How does an antibody grip a surface where greasy and charged groups lie side by side? This site, on a nonstructural protein from Microviridae, mixes strands bearing aromatic side chains with loops bearing both acidic and basic ones. A binder has to cover nonpolar surface without leaving a charge or a backbone group stripped of water and unpartnered.

The target sequence is: MNHVMITILDRAAGAYSRPSFYAATGQAIRQFQDEINRADKDNVLFAHPDDFDLYELGSFDDNTGAFKLLDKPRQIAIGKQLKTGAQQ

The starting antibody Fv is: VH: EVQLLESGGGLVQPGGSLRLSCAASGFTFSDYGMSWVRQAPGKGLEWVSAISDKGDYTYYADSVKGRFTISRDNSKNTLYLQMNSLRAEDTAVYYCVKDGYFKDLFPLPGMDSWGRGTTVTVSS VL: QSVLTQPPSVSEAPGQRVTIACSGSSSNIGILAVSWYQQLPGKAPTLLIYYNIRRASGVSDRFSGSKSGTSASLAISGLQSEDEADYYCAAFDLITFADVFGGGTKVTVL

Structure prediction before any mutation:
Amino acid sequence: MNHVMITILDRAAGAYSRPSFYAATGQAIRQFQDEINRADKDNVLFAHPDDFDLYELGSFDDNTGAFKLLDKPRQIAIGKQLKTGAQQ
Amino acid sequence: EVQLLESGGGLVQPGGSLRLSCAASGFTFSDYGMSWVRQAPGKGLEWVSAISDKGDYTYYADSVKGRFTISRDNSKNTLYLQMNSLRAEDTAVYYCVKDGYFKDLFPLPGMDSWGRGTTVTVSS
Amino acid sequence: QSVLTQPPSVSEAPGQRVTIACSGSSSNIGILAVSWYQQLPGKAPTLLIYYNIRRASGVSDRFSGSKSGTSASLAISGLQSEDEADYYCAAFDLITFADVFGGGTKVTVL
């Protein structure tokens, strides 16, 4: 089975985080959206949603143990577009 | 408050085995990746191993591959490191580390909480 | 033989500014975020800086991080005696698929 390798770009820092693994990109996007909107003083995605975007780096095949990197990171979500006006 | 409490260190002969444990509290353990980092006496930090929040991905430094096994029990909020075929160069303080990476809800780029460490001595 | 290279020590007088360099490669610092850790004598490390420039909760604004190319830098302004510690940079490396630390820099307040 292929797992997607996901990272978060901090555009202010110009850097990608250490990767995380998801079963599919849709799962990663939903979880990223939830974190963008979760109020917590230690949650940097909530504090600066305009700075963070979600990227796919590649995949991991758990049958072969092989990592396949994309030629370049692929943007799959934009943090400021996922911020809701529902925060009161 | 995050608390990480390592145990299971001690004195062991080369070729022996030890199992380290880390009891976690103050956060939702199953939401976060965890790491082991070690520090030999008078030396710098060396990353040893990491495990994803669900335990489905494990990673090892080349120096320990095939000898060490990281695992976790999310029902007991406990991280483990099984260390086999121990060598003198494995002598170090071993830190349990809450890792912001590998969280399937919120991947953070850093090791934001560290335990006090447990000492492993491999005497020749 | 750290993958990331730091000077072994730096020193300055109280109130001055000190900087710590961290050199890596295109497979780590060149593309991925750098974090910085402070280790006070006899203590476990604590996170200072993540995502190259962001301070961890509770960290004084006297600490700042930066990155250019494959090098990162930690700066400490207004140096105080309680800043005497070892400082480590860290990043993930895409080739070895491992977290890597610098060798550490001992800061001495003169």

All structures and outcomes here come from computer prediction, and none from experiment. Numbering runs sequentially along each chain, without an antibody numbering scheme. Antibody residues are marked VH or VL, and unmarked residues belong to the target. Each variant is built on the best design so far, called the template, and compared with it.

What happens if CDR-H3 receives VH Lys103Glu + Phe106Val + Pro107Ser? The set is predicted to be tolerated, and the template stays. VH Lys103 makes a backbone hydrogen bond to Tyr22, whereas the glutamate bonds to Gln31. VH Phe106 rests on Glu35 and Asn43, but the smaller valine only grazes Ser20, and the serine gives up the proline's contact with Ile8. Shedding this packing at no evident cost suggests that this stretch of the loop is adaptable.

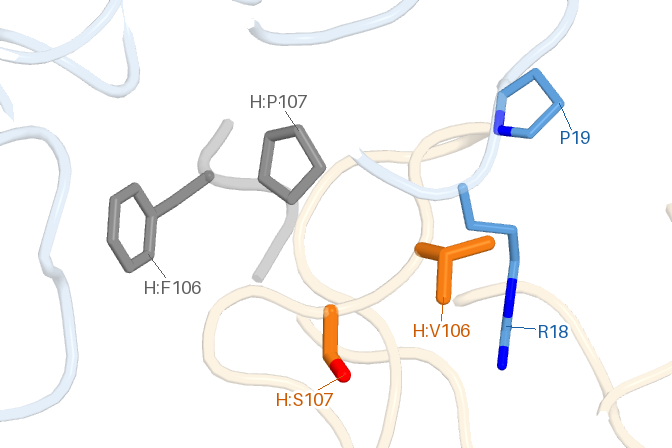
VH Phe106Val + Pro107Ser near target Arg18 and Pro19, with the old binder laid onto the new pose, old side chains in gray, new ones in orange and target residues in blue. In every panel, a dashed line is a polar contact in that particular model; some don't hold up in repeat predictions, and the text doesn't count them.

How does CDR-L1 respond to VL Ile31Pro + Ala33Phe? The pair is disfavored by the calculation and is dropped. In the template, both positions form backbone-to-backbone hydrogen bonds with Tyr16, and the isoleucine also lies against that residue. The variant yields no reliable pose, so any explanation is an inference. Proline lacks an amide hydrogen and restricts the backbone, while phenylalanine needs far more room than alanine, and either could upset the pairing.

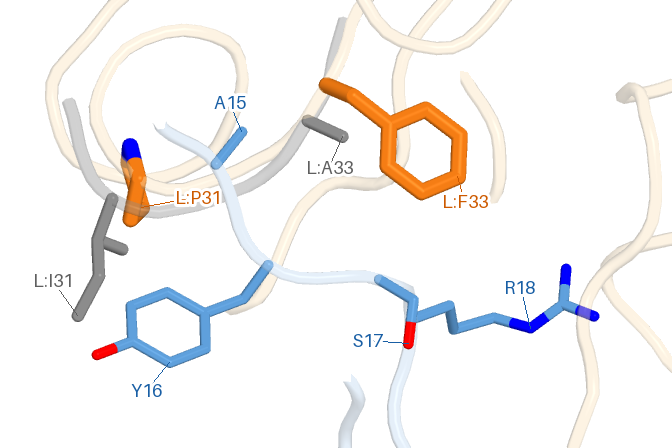
VL Ile31Pro + Ala33Phe beside target Ala15, Tyr16, Ser17 and Arg18.

What of VH Asp104Glu together with VL Phe92Lys + Phe97Leu? This variant is far inferior by the score, and the model cannot place it with confidence. In the template, VH Asp104 touches Gln31, VL Phe92 covers Arg18 and Pro19, and VL Phe97 meets Met5, Phe21 and Phe67. Replacing a ring with a positive charge next to Arg18 is a plausible source of trouble, although three simultaneous changes leave the cause open.

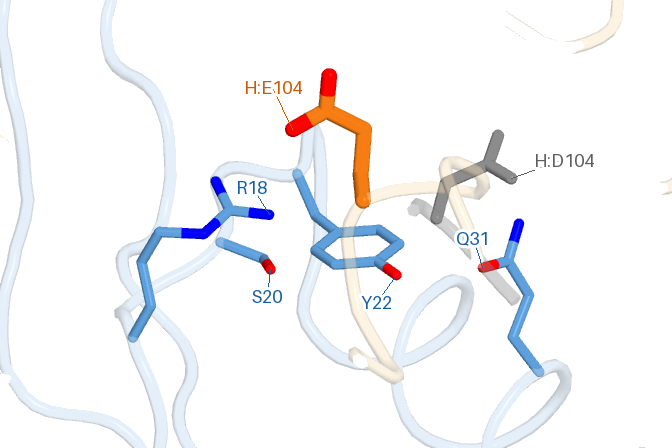
VH Asp104Glu with target Arg18, Ser20, Tyr22 and Gln31.

Suppose the changes are VH Tyr57Leu + Phe102Pro and VL Leu32Tyr: what follows? They are predicted to diminish binding and are not kept. VH Tyr57 in CDR-H2 hydrogen-bonds to His3 and nestles against His3, Phe21 and Phe60. VH Phe102 also touches Phe21, and VL Leu32 leans on Tyr16. No dependable pose emerges, but removing two rings from around Phe21 or adding bulk beside Tyr16 could each spoil the fit.

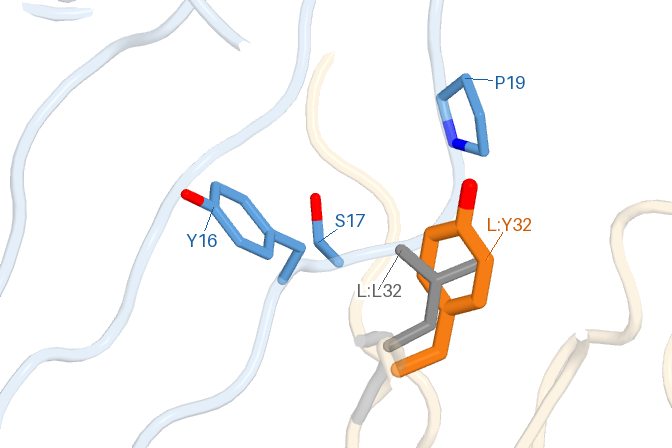
VL Leu32Tyr near target Tyr16, Ser17 and Pro19.

Where does VH Pro107Lys with VL Leu32Ile + Phe92Ile lead? It underperforms in silico, leaving the template in place and giving no trustworthy structure. The original residues contact Ile8, Tyr16 and the Arg18–Pro19 pair, respectively. Lysine brings a charge to a nonpolar contact, and isoleucine, branched close to the backbone, copies neither the shape of leucine nor the flat face of phenylalanine. Any of these might contribute.

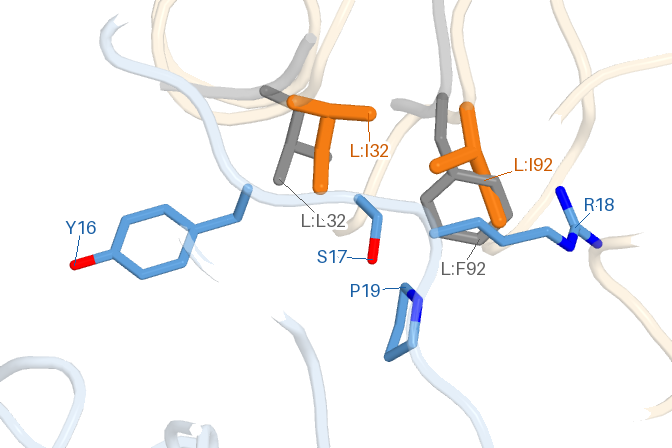
VL Leu32Ile + Phe92Ile alongside target Tyr16, Ser17, Arg18 and Pro19.

How do VH Asp104Leu + Leu105Pro and VL Arg54Lys fare? By the score they are level with the template, which is retained. Both VH residues originally touch Gln31, and afterwards the leucine reaches Ile8 and the proline Glu35. In CDR-L2, VL Arg54 forms salt bridges with Asp10 and Asp51 and lies on Phe52, whereas lysine holds only the bridge to Asp10. Either one bridge suffices, or the new VH contacts offset the loss.

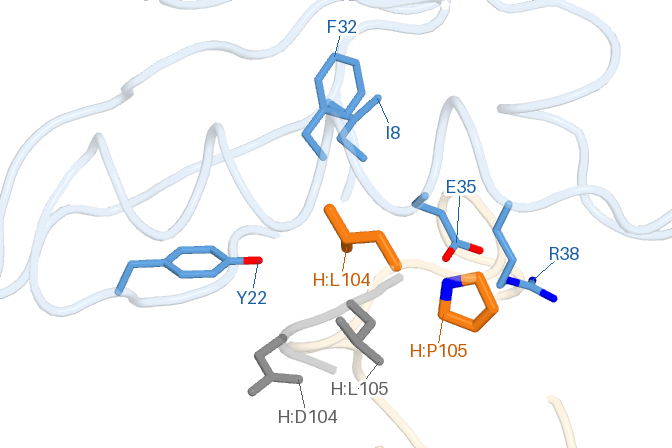
VH Asp104Leu + Leu105Pro, with the old binder laid onto the new pose, among target Ile8, Tyr22, Phe32, Glu35 and Arg38.

And VH Lys103Glu combined with VL Leu32Ala + Arg54Gln? The combination is predicted to be severely damaging and is discarded, with no credible pose to inspect. The VH change has already appeared in a tolerated variant, which points tentatively to the VL pair. Alanine would remove most of the side chain that meets Tyr16. Glutamine, unlike the earlier lysine, offers no positive charge to Asp10 and Asp51.

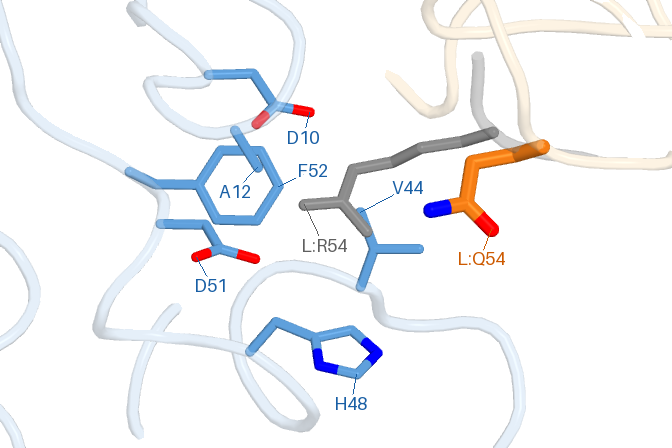
VL Arg54Gln with target Asp10, Val44, His48, Asp51 and Phe52.

What does VH Tyr101Gln do alone? The calculation is indifferent to it, so the tyrosine remains. The ring sits against Ser17 and Arg18, while glutamine keeps the contact with Arg18 and adds a hydrogen bond to it. A polar interaction seems to substitute for some packing, and a new hydrogen bond evidently need not bring a net gain.

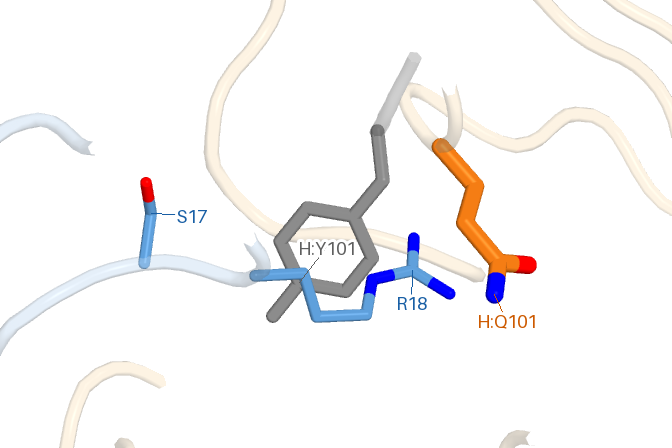
VH Tyr101Gln next to target Ser17 and Arg18.

What comes of a much larger side chain in CDR-L2, through VL Ser57Trp? Predicted binding is essentially unchanged, and the change is not adopted. The serine only brushes Asp42, and the tryptophan finds no lasting partner. At the rim of an interface, extra nonpolar area probably counts for little unless there is something to lay it against.

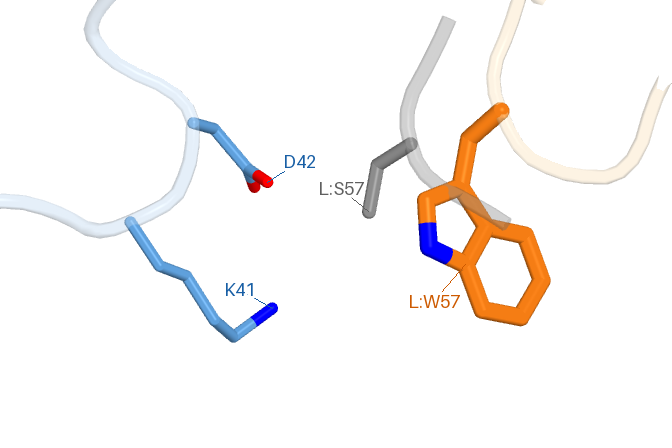
VL Ser57Trp near target Lys41 and Asp42.

How about VL Ser57Ala + Asp99Glu? This pair is neutral in silico, and the template carries on. Alanine, like tryptophan, makes no persistent contact. In CDR-L3, glutamate preserves the aspartate's salt bridge with Arg18. The long, flexible arginine can apparently accommodate an acid of either length.

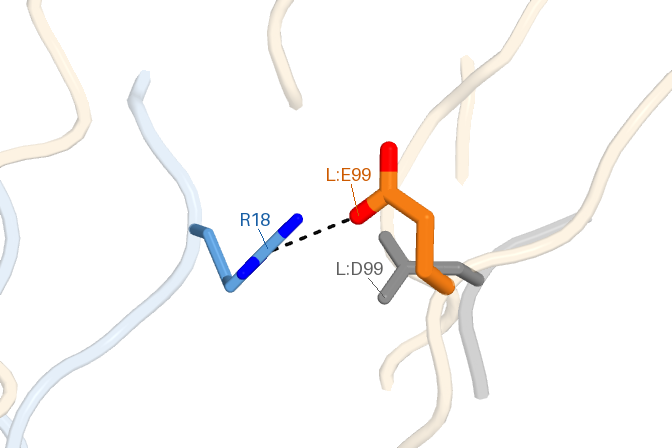
VL Asp99Glu and target Arg18.

What is the effect of VH Tyr57Phe with VL Ile31Phe? The variant is superior by the score and becomes the template. VH Phe57 loses the hydrogen bond to His3 but still fits against His3, Phe21 and Phe60, so the hydroxyl looks dispensable. VL Phe31 extends beyond Tyr16 to Leu57 and Pro73, though its backbone bond to Tyr16 is not seen in this model. VH Tyr59 also gains a hydrogen bond to Arg18. The wider nonpolar contact is an attractive explanation, but neither change is tested alone.

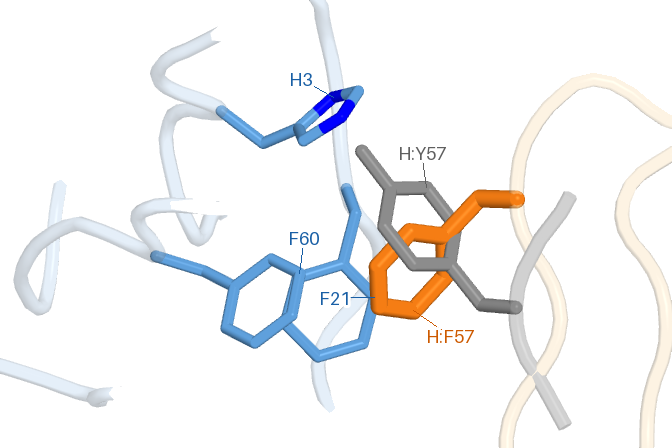
VH Tyr57Phe with target His3, Phe21 and Phe60.

On this template, what results from VH Asp56Gly + Asp104Leu and VL Phe97Lys? They are predicted to boost binding greatly, and all three are carried forward. VH Asp56 hardly reaches His3, and glycine makes no stable contact. VH Asp104 only skims Tyr22 and Gln31, whereas leucine settles on Gln31 and forms a backbone hydrogen bond to Tyr22. VL Lys97 gives up the ring's contacts with Met5 and Phe21, keeps Phe67 and bonds to the backbone of Gly65.

Nearby, VL Phe92 and VL Leu94 close onto Phe67, and VH Lys103 comes up against Arg38. Lysine may suit this spot because its hydrocarbon stem can pack while its tip finds a polar partner. Credit cannot be divided, however, and VH Asp104Leu was also part of an earlier variant that made no difference.

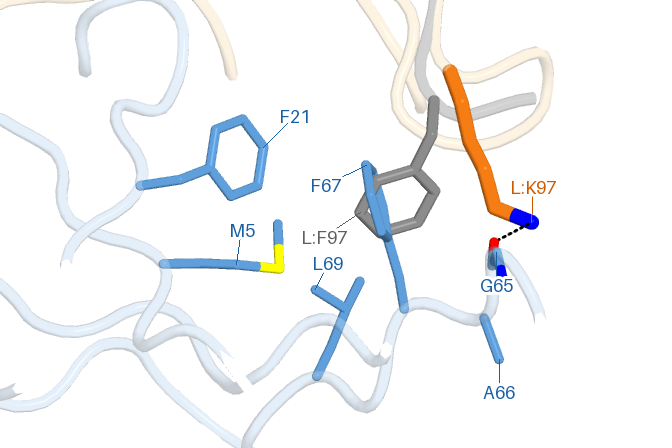
VL Phe97Lys among target Met5, Phe21, Gly65, Ala66 and Phe67.

Does one added hydroxyl, VH Phe102Tyr, make a difference? It is predicted to be damaging, so phenylalanine stays. In the current template the ring lies against Glu35, Val44 and Leu45, but tyrosine merely grazes Ser20. VL Arg54 loses its contact with Phe52 and VH Lys103 leaves Arg38, while VH Tyr59 gains a contact with Phe21. The hydroxyl may be unwelcome beside valine and leucine, prompting the loop to shift.

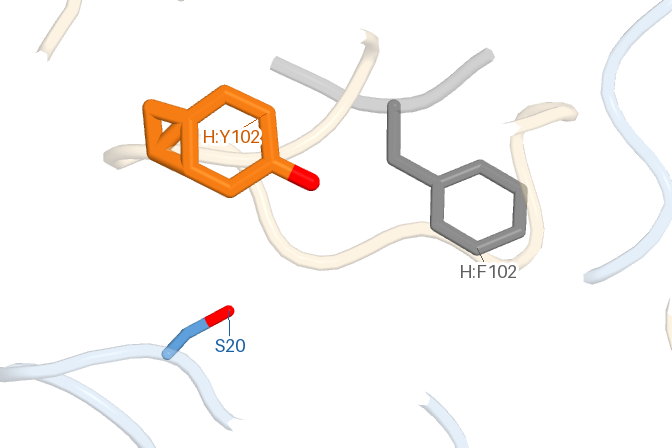
VH Phe102Tyr and target Ser20, with the old binder laid onto the new pose.

What happens with VL Asn52Val in CDR-L2? It outperforms the template in silico and takes its place. The asparagine by now has only fleeting contact with Ala13 and Ala15, while valine packs against Ala13. VL Ile53 gains contact with Ala12, VL Lys67 bonds to the backbone of Gly14, and VH Leu104 packs on Tyr22. VH Lys103 also moves away from the like charge of Arg38. This gain belongs to a single change, probably because a small nonpolar side chain suits the alanine-rich turn better than an underused amide does.

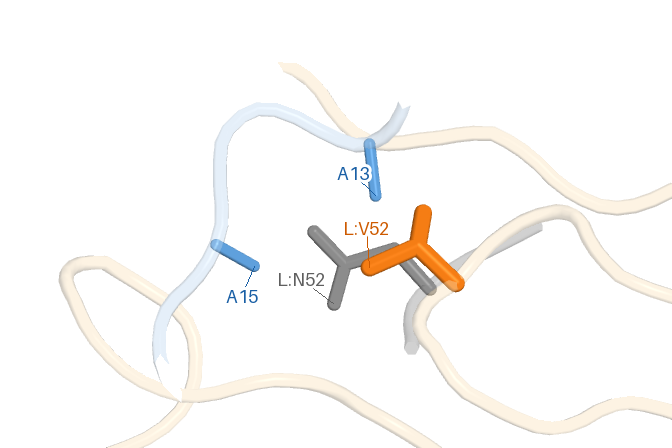
VL Asn52Val beside target Ala13 and Ala15.

How does the design take VH Phe102Ile with VL Phe31Leu + Leu94Gly? The calculation strongly disfavors this set, and it is not kept. Neither residue at VH position 102 holds a steady contact in these models. VL Leu31 preserves the backbone bond to Tyr16, present again in the template, but loses the ring's packing on Tyr16, Leu57 and Pro73. Glycine abandons Pro19 and Phe67, and VL Phe92 slips off Phe67 too. VH Leu104 gains contact with Gln31, yet the thinning of two nonpolar patches likely outweighs it.

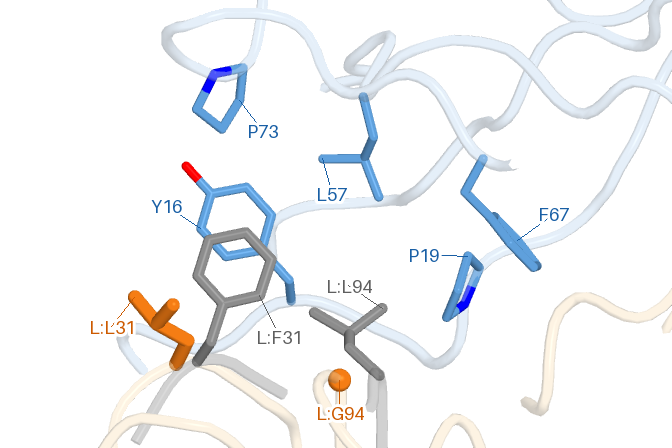
VL Phe31Leu + Leu94Gly with target Tyr16, Pro19, Leu57, Phe67 and Pro73.

What about VH Leu108Arg with VL Tyr50Gly + Phe92Leu? This variant is markedly inferior by the score, has no convincing pose and is set aside. VH Leu108 and the framework residue VL Tyr50 scarcely touch Ser17 and Val44, respectively, but may support the binding loops. VL Phe92 spans Arg18, Pro19 and Phe67. Every variant that replaces this ring does worse in the predictions, which suggests that it matters, though other changes always accompany its loss.

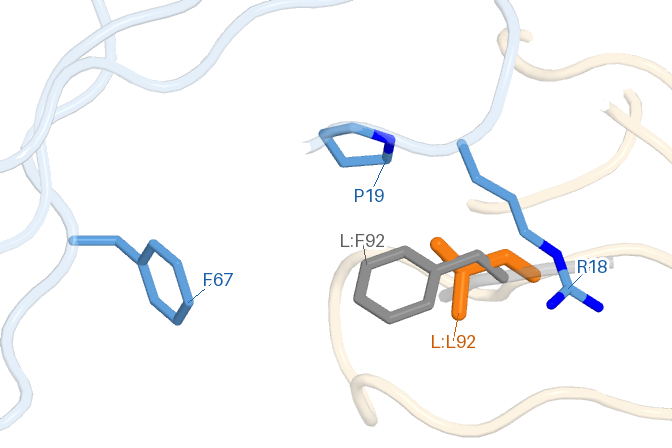
VL Phe92Leu near target Arg18, Pro19 and Phe67.

And what does VL Leu32Met do on its own? It is predicted to be tolerated without benefit, so leucine is kept. The contact moves from Tyr16 to Ser17 and Arg18, and VH Leu104 loses its packing on Tyr22. Flexible methionine seems to trade one contact for another. Tyrosine, isoleucine and alanine here all appeared in disfavored combinations, so their individual effects remain unknown.

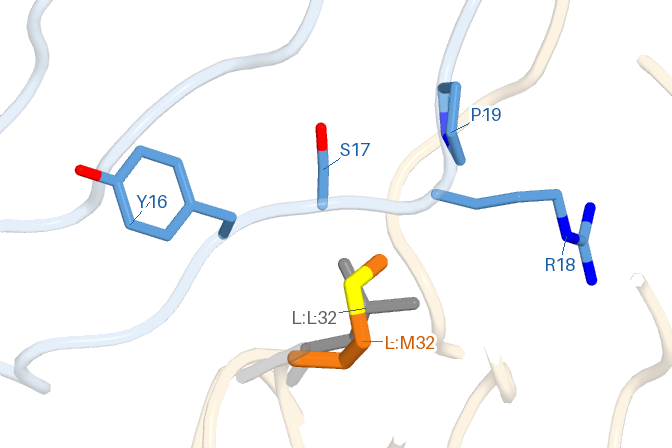
VL Leu32Met alongside target Tyr16, Ser17, Arg18 and Pro19.

The best design overall carries VH Asp56Gly + Tyr57Phe + Asp104Leu and VL Ile31Phe + Asn52Val + Phe97Lys. It is far superior to the start by the score, and its interface is predicted with confidence.

Its sequence is: VH: EVQLLESGGGLVQPGGSLRLSCAASGFTFSDYGMSWVRQAPGKGLEWVSAISDKGGFTYYADSVKGRFTISRDNSKNTLYLQMNSLRAEDTAVYYCVKDGYFKLLFPLPGMDSWGRGTTVTVSS VL: QSVLTQPPSVSEAPGQRVTIACSGSSSNIGFLAVSWYQQLPGKAPTLLIYYVIRRASGVSDRFSGSKSGTSASLAISGLQSEDEADYYCAAFDLITKADVFGGGTKVTVL

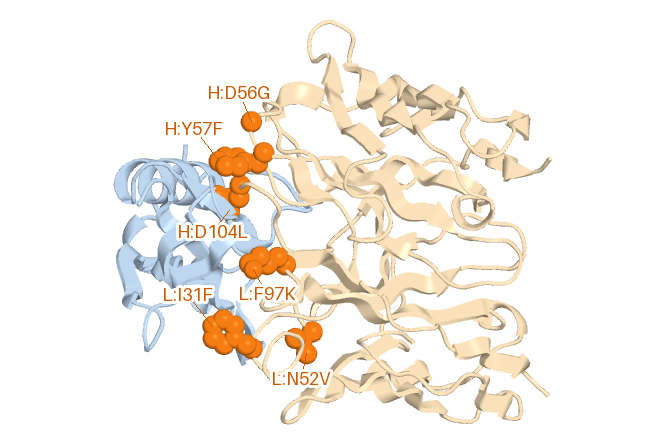
The whole final complex, with the target in pale blue, the binder in pale orange and the side chains that differ from the start as orange spheres.

What, then, does this target want? The predictions favor a broad nonpolar fit, largely from VL, held by backbone pairing and a few charges. VL positions 31 and 33 pair with the backbone of Tyr16, with phenylalanine at 31 reaching Leu57 and Pro73, and leucine or methionine at 32. Compact nonpolar residues at VL 52 and 53 cover Ala12 and Ala13, while VL Tyr51 lies across Asp10, Ser17 and Phe52. A ring at VL 92, leucine at 94 and lysine at 97 gather around Phe67. The favored designs keep a positive residue at VL 54 for Asp10 and Asp51, and an acid at VL 99 for Arg18. From VH, aromatic residues at 57 and 59 cover Phe21, and leucine at 104 meets Ile8 and Tyr22.

The calculations argue against tyrosine at VH 102. Less certainly, since the changes came in groups, they argue against proline or added bulk at the backbone pairing of VL 31 and 33 respectively, shrinking VL 31, 92 or 94, and removing the charge at VL 54. They offer no reward for changes at VL 57, where neither a large nor a small side chain finds a partner.